Interviewer: The target is a DUF721 domain-containing protein from Persicobacter, possibly just one domain of it: MRYKKPYEPGLRRKKDTSSVNESFAEYLKEFRLKDKYQATQVVSSWPELMGQAINSRTDKIFLNEGILYVKLNSSAMRQELAIAKQRVLEILWERFPKEIVYDVRFM

The starting binder is a nanobody, numbered sequentially along its chain rather than by an antibody scheme: QVQLVESGGGLVQAGGSLRLSCAASGITDSIAYGGWYRQAPGKERELVAGIILNVGLTYYADSVKGRFTISRDNAKNTVYLQMNSLKPEDTAVYYCAALNDLSSDRYYWGQGTQVTVSS

Here is the predicted structure of the unmutated complex.
């Protein structure tokens, strides 16, 4: 799922500035937790999205700074997936925003 | 433990169409990948199209995109290559290939089928 967009205060009232800063800080924390949750969901969805044959050949998988790293224990499968990279990304983008995962690398 | 048999090759005029079939038998329930490769005389074998089974993910060599379509019939353990708008440059022996879980880095290959495209 997606995160809530940052909310900008639009009301022109004389208010306690520390109260606005506290609300903004809490909003930023909630935003970061949603991003972390989505990143975890990308990794956990790999078996469902790619199927048993690919998942059984996946040794390690992790998301770092928008790049999904997939270590495969089959050099033939790694080679084929590298060729099919754009199709893999299209599958991911049907479920996740590009901001969460914009690239995949097979190793 | 997996046997692949190609069929559907032959002689066709440029601009024509041909459909290749690759039937798999033996222990097929662990097949992860099906694909088509081709080899012209004096050249190395090259990828034409592939399909990653279970999700149906397909991909193609640039030289055949838009003209060739790979597909599958899971009930018959068969992978197809529909070749449209054929060119003399497509003339080659076409080979079916498969990967399965039991031989993770080893392709199983068919015997090959000749496709000849005349001008």

Where is the site?

Designer: It spans the target's mostly helical stretches from Leu49 to Arg57 and from Asn73 to Ile91, mixing hydrophobic and polar side chains. The starting nanobody has no reliable pose. Every structure here, and every gain, loss or tie, is a computational estimate rather than a measurement.

Interviewer: Will Leu57Gln and Thr58Gln in the binder's CDR2, with Asp105Phe in CDR3, let it engage the target more strongly?

Designer: No, less strongly, by prediction. The mutant trades a hydrophobic side chain and a hydroxyl for amides, and an acid for a ring. Neither version docks convincingly, so contacts can't explain the drop. The start remains the running best.

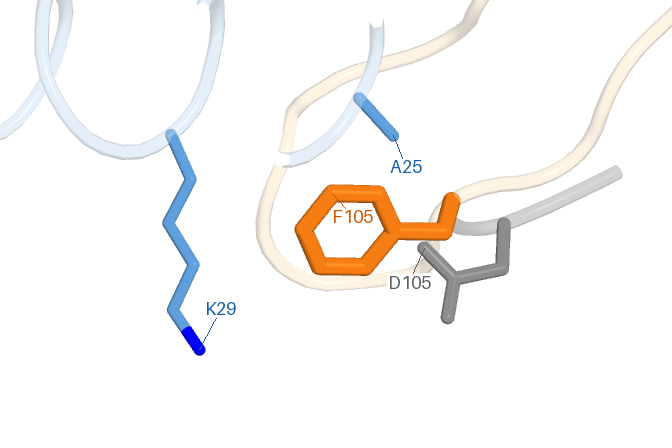
Asp105Phe near target Ala25 and Lys29, with the old binder laid onto the new pose; close-ups show old side chains in gray, new ones in orange and target residues in blue. Each close-up shows one of several predicted models, with close polar atoms joined by dashes; only those that persist from model to model count as bonds in the text.

Interviewer: What do Val55Met in CDR2 and Asn100Gln and Ser104Asp in CDR3 do to the strength of the complex?

Designer: They are predicted to weaken it. Longer side chains and an added negative charge leave the binder without a settled pose, and I can't single out a cause.

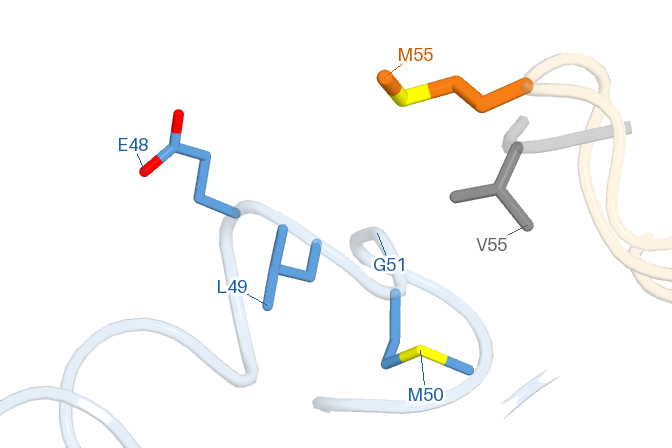
Val55Met with target Glu48, Leu49, Met50 and Gly51.

Interviewer: Consider Ala32Asn in CDR1. Does it raise, lower or preserve binding?

Designer: It lowers predicted binding. A methyl group becomes a polar amide, but with placement still uncertain, I have no contact to blame.

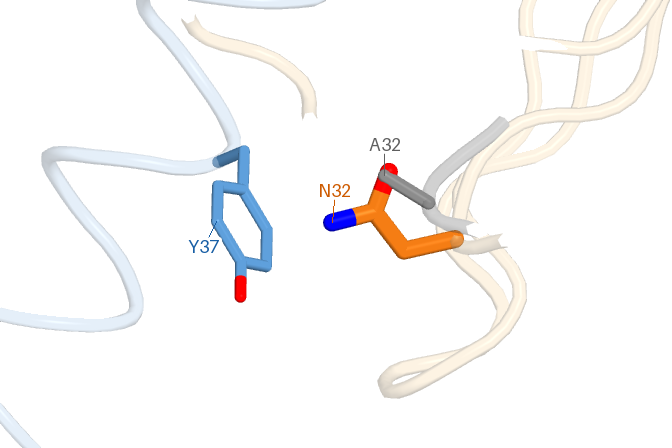
Ala32Asn near target Tyr37, with the old binder laid onto the new pose.

Interviewer: Give a verdict on Asn100Gln alone: tighter, looser or the same?

Designer: Looser, as modelled. The amide reaches one carbon farther, yet no dependable interface appears. We keep the starting sequence.

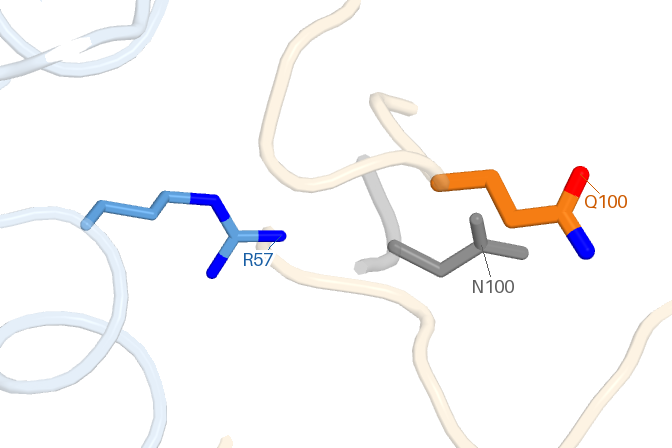
Asn100Gln with target Arg57.

Interviewer: Characterise the effect of Tyr33Trp, in CDR1, on binding.

Designer: Very favourable: predicted binding improves greatly. The binder now takes a definite pose, with Trp33 lying against the target's Met77 and Glu80. The broader indole ring plausibly covers the methionine and the glutamate's carbon stem better than tyrosine can. This mutant becomes the running best.

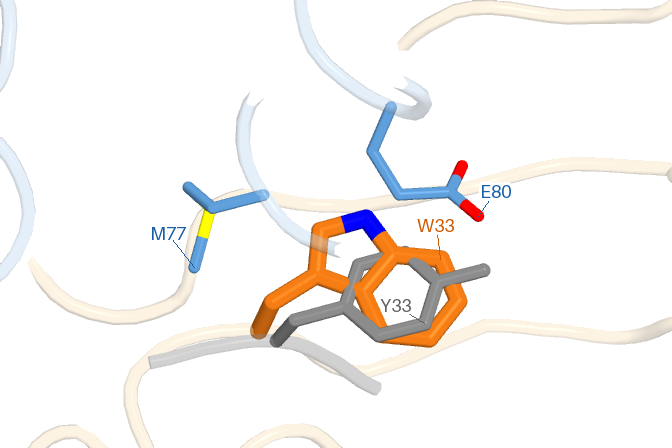
Tyr33Trp with target Met77 and Glu80.

Interviewer: Describe the change in predicted affinity from Asp105Tyr.

Designer: It falls sharply. In the running best, Asp105 nestles against the target's Ser74 and Ser75, hydrogen-bonding to Ser75's side chain and backbone. With tyrosine, the pose becomes unreliable. A compact carboxylate probably suits this polar spot, where a bulky ring can't reproduce its bonds.

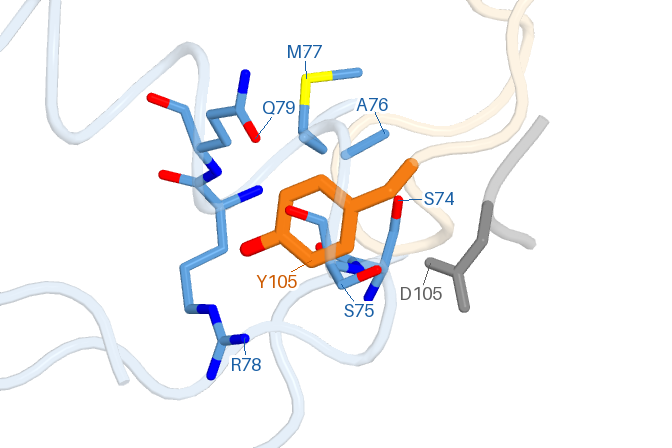
Asp105Tyr with target Ser74 through Gln79, the mutant laid onto the earlier design's pose.

Interviewer: Will Leu102Glu, in CDR3, make the binder engage more strongly?

Designer: No, about as strongly, in the prediction. Leu102 only grazes the target's Arg57, while Glu102 makes a backbone hydrogen bond to it. The opposite charges form no salt bridge, which may be why the acid adds little. It isn't kept.

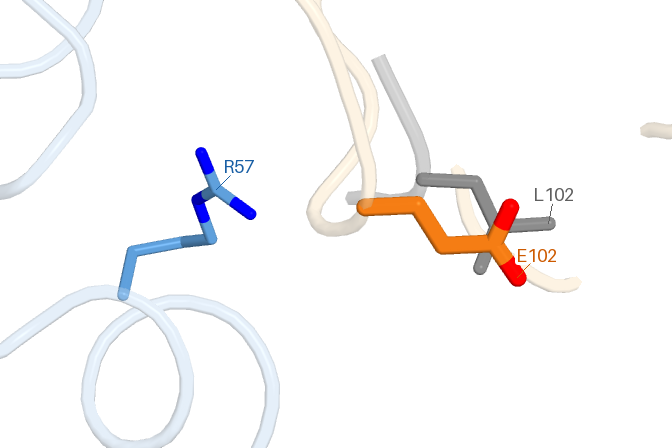
Leu102Glu with target Arg57.

Interviewer: What do Trp33Tyr, Val55Thr and Asn100Thr together do to the complex?

Designer: They weaken it greatly in the model, and the defined pose disappears. Beforehand, Trp33 rests on the target's Met77 and Glu80, Val55 rests on Met50, and Asn100 has a backbone hydrogen bond to Arg57. Undoing the tryptophan is a likely contributor, given its earlier effect. A hydroxyl beside Met50 might also hurt, but this mutant can't separate the causes.

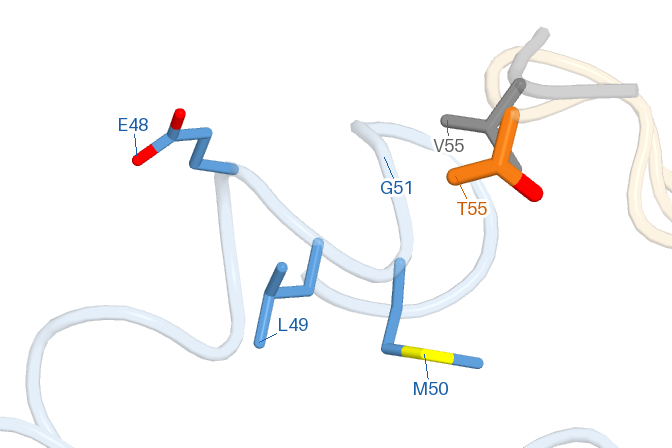
Val55Thr with target Glu48, Leu49, Met50 and Gly51.

Interviewer: Does Ser103Phe, in CDR3, raise, lower or preserve binding?

Designer: It preserves predicted binding. Serine and phenylalanine both just brush the target's Arg57, so the ring apparently finds little surface to cover. Ser103 stays.

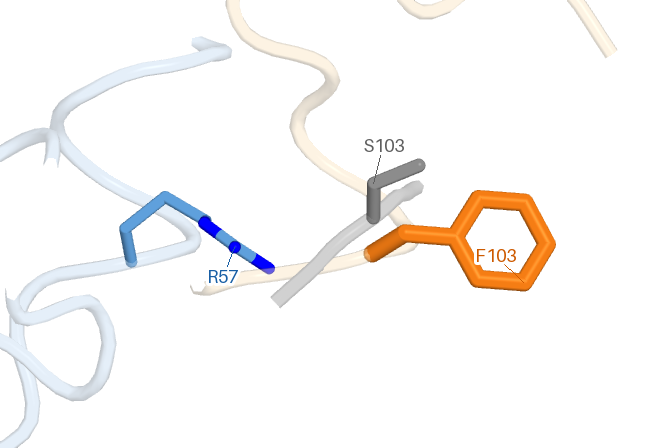
Ser103Phe with target Arg57.

Interviewer: Your verdict on Tyr107Asn, also in CDR3: tighter, looser or the same?

Designer: Much looser, by prediction. Tyr107 packs against the target's Ala76 and Glu80 and hydrogen-bonds to Glu80. With asparagine, the binder has no trustworthy placement. The amide can form hydrogen bonds but is probably too short to do the tyrosine's job.

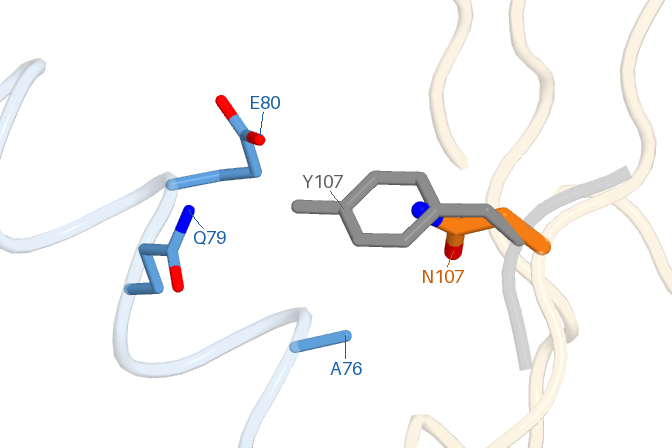
Tyr107Asn with target Ala76, Gln79 and Glu80, the mutant laid onto the earlier design's pose.

Interviewer: How would you characterise Tyr107Leu?

Designer: Very unfavourable: modelled binding suffers badly, and the pose is again lost. Leucine offers hydrophobic surface but nothing to bond with the target's Glu80. Taken with asparagine, that suggests the position needs both reach and a hydrogen-bond donor. Tyr107 stays.

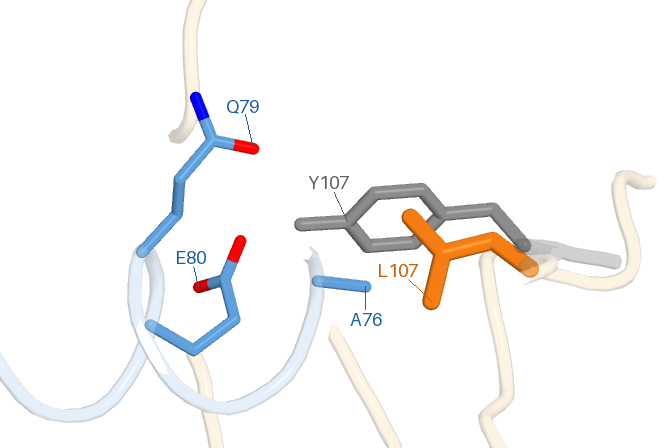
Tyr107Leu with target Ala76, Gln79 and Glu80.

Interviewer: How does predicted affinity change with Tyr59Asn in CDR2, plus Asn100Asp and Ser104Asp?

Designer: It falls steeply, leaving no credible pose. Tyr59 had hydrogen-bonded to the target's Glu80 and packed along Glu80, Ile83 and Ala84. Asn100 had its backbone bond to Arg57, which Ser104 hardly reached. Losing the ring is a plausible cause, though the added acids could share responsibility.

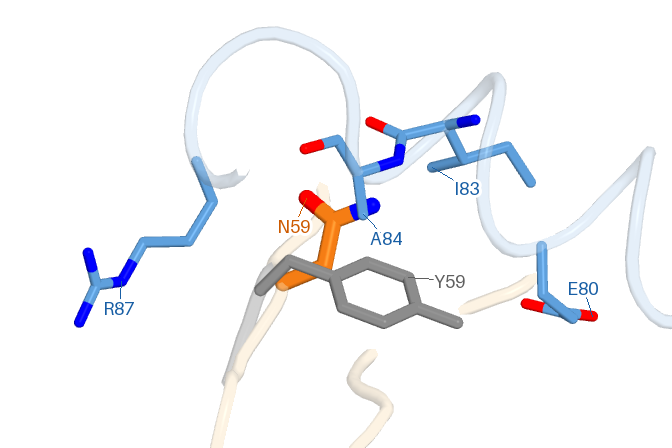
Tyr59Asn with target Glu80, Ile83, Ala84 and Arg87, the mutant laid onto the earlier design's pose.

Interviewer: Will Asn100Glu let the binder engage more strongly?

Designer: No, the expected strength is about the same. Glu100 keeps the backbone hydrogen bond to the target's Arg57, and the binder's Ser104 gains one too. Again, an acid near this arginine yields no salt bridge. The running best still carries only Tyr33Trp.

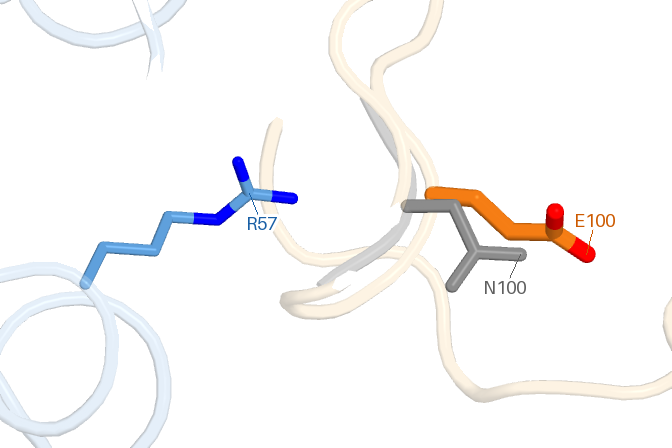
Asn100Glu with target Arg57.

Interviewer: What do Ile52Phe and Val55Ile in CDR2, with Ser104Pro, do to the complex?

Designer: They strengthen it, as computed. Ile52 packed only on the target's Ile54, whereas Phe52 also reaches Met77, Glu80 and Leu81, bridging the helices. Ile55 stays on Met50, as valine did. Pro104 packs on Ser74 and makes a backbone hydrogen bond to it, where serine merely skimmed Arg57.

Elsewhere, the binder's Tyr37 gains a hydrogen bond to Gln79, and its Thr58 one to Arg87, while its Leu57 leaves Met50 and its Asp101 leaves Ala53. Fuller hydrophobic packing and a stiffer CDR3 could both help, but neither is isolated. All three mutations enter the running best.

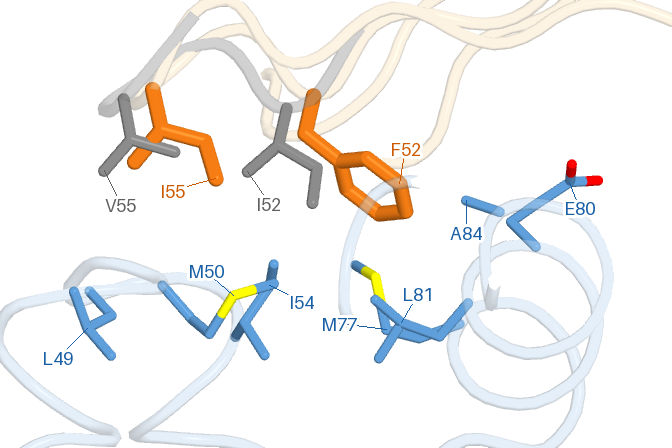
Ile52Phe and Val55Ile with target Leu49, Met50, Ile54, Met77, Glu80, Leu81 and Ala84.

Interviewer: Consider Tyr107Arg. Does it raise, lower or preserve binding?

Designer: It roughly preserves it, in the prediction. Arginine keeps the packing on the target's Ala76, replaces tyrosine's contacts on Glu80 with a salt bridge, and hydrogen-bonds to Gln79. The binder's Tyr37 loses its own bond to Gln79. So a long donor seems able to stand in for the ring, though without a gain, and we keep tyrosine.

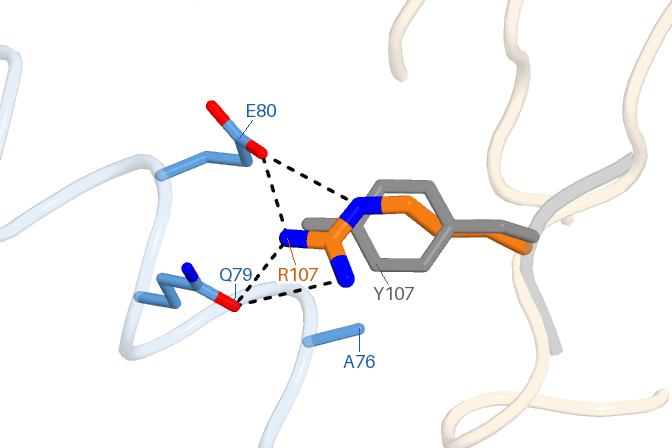
Tyr107Arg with target Ala76, Gln79 and Glu80.

Interviewer: And Tyr59Trp: tighter, looser or the same?

Designer: Looser, as modelled. Tryptophan still packs on the target's Ile83 and Ala84 and hydrogen-bonds to Ile83's backbone, but it gives up Glu80. Hydrogen bonds from the binder's Tyr37 to Gln79 and Thr58 to Arg87 also go. Tyrosine's hydroxyl and slimmer ring seem the better fit, so it stays.

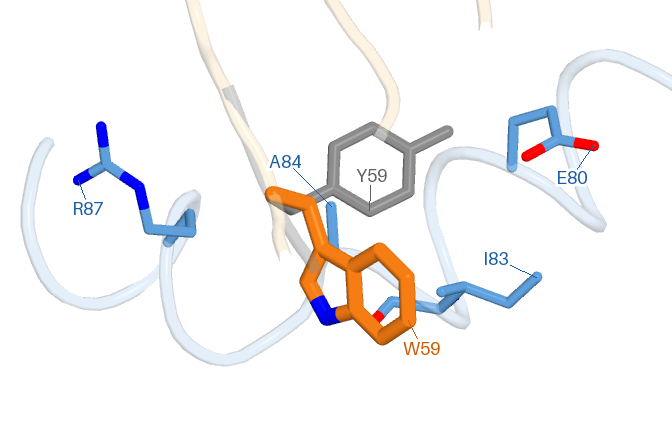
Tyr59Trp with target Glu80, Ile83, Ala84 and Arg87.

Interviewer: Characterise the effect of Ile55Lys.

Designer: Strongly unfavourable for predicted binding. Isoleucine rests on the target's Met50, while lysine finds no lasting contact. The binder's Tyr37 loses its bonds to Gln79 and Glu80, and Thr58 loses its backbone bond to Arg87. A new bond from Asp105 to the backbone of target Ala76 doesn't compensate. A flexible, charged side chain probably suits this hydrophobic spot poorly, and Ile55 is retained.

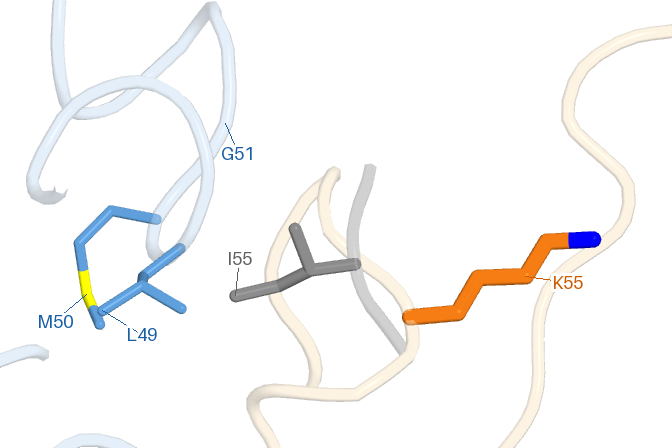
Ile55Lys with target Leu49, Met50 and Gly51.

Interviewer: Describe the change in predicted affinity from Asn54Glu, in CDR2.

Designer: It rises. Asn54 hydrogen-bonded to the backbone of the target's Met50. Glu54 instead packs on Gly51 and Gln52 and bonds to the backbone of Gln52 and Ala53. These residues begin a helix, where exposed backbone NH groups often welcome a carboxylate, so the glutamate may be capping it. This mutation is kept.

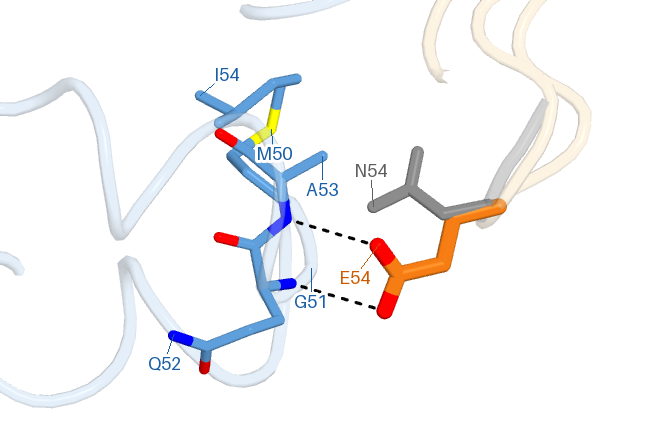
Asn54Glu with target Met50, Gly51, Gln52, Ala53 and Ile54.

Interviewer: Which design comes out best overall?

Designer: That one, carrying Tyr33Trp, Ile52Phe, Asn54Glu, Val55Ile and Ser104Pro. It has a confidently modelled interface and is predicted to bind far better than the start. Its sequence is: QVQLVESGGGLVQAGGSLRLSCAASGITDSIAWGGWYRQAPGKERELVAGIFLEIGLTYYADSVKGRFTISRDNAKNTVYLQMNSLKPEDTAVYYCAALNDLSPDRYYWGQGTQVTVSS

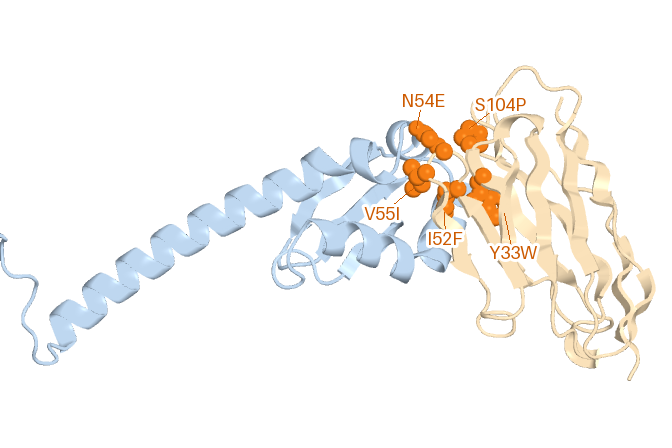
The whole final complex, with the target pale blue, the binder pale orange and side chains that differ from the start as orange spheres.

Interviewer: What does this target want from a binder?

Designer: The predictions favour aromatic packing around the target's Glu80, combined with hydrogen bonds to it. On the binder, that means tryptophan at 33, tyrosine at 59, and a long donor at 107, either tyrosine or arginine. Framework Tyr37 also bonds to Glu80 and Gln79.

They favour hydrophobic cover nearby: Phe52 across the target's Ile54, Met77 and Leu81, and isoleucine or valine at 55 against Met50. The binder's Leu47, Leu57 and Leu99 extend that packing, though their contributions aren't isolated. At the edges, they favour Glu54 at the helix start, with Thr58 bonding to the target's Arg87 and Pro104 beside Ser74. Asp105 is worth retaining, although it makes no steady contact in the final model.

They argue against shortening the side chain at 107, or putting lysine at 55, tryptophan at 59 or tyrosine at 105. Acids at 100 or 102 and a ring at 103, all near the target's Arg57, bring no predicted gain.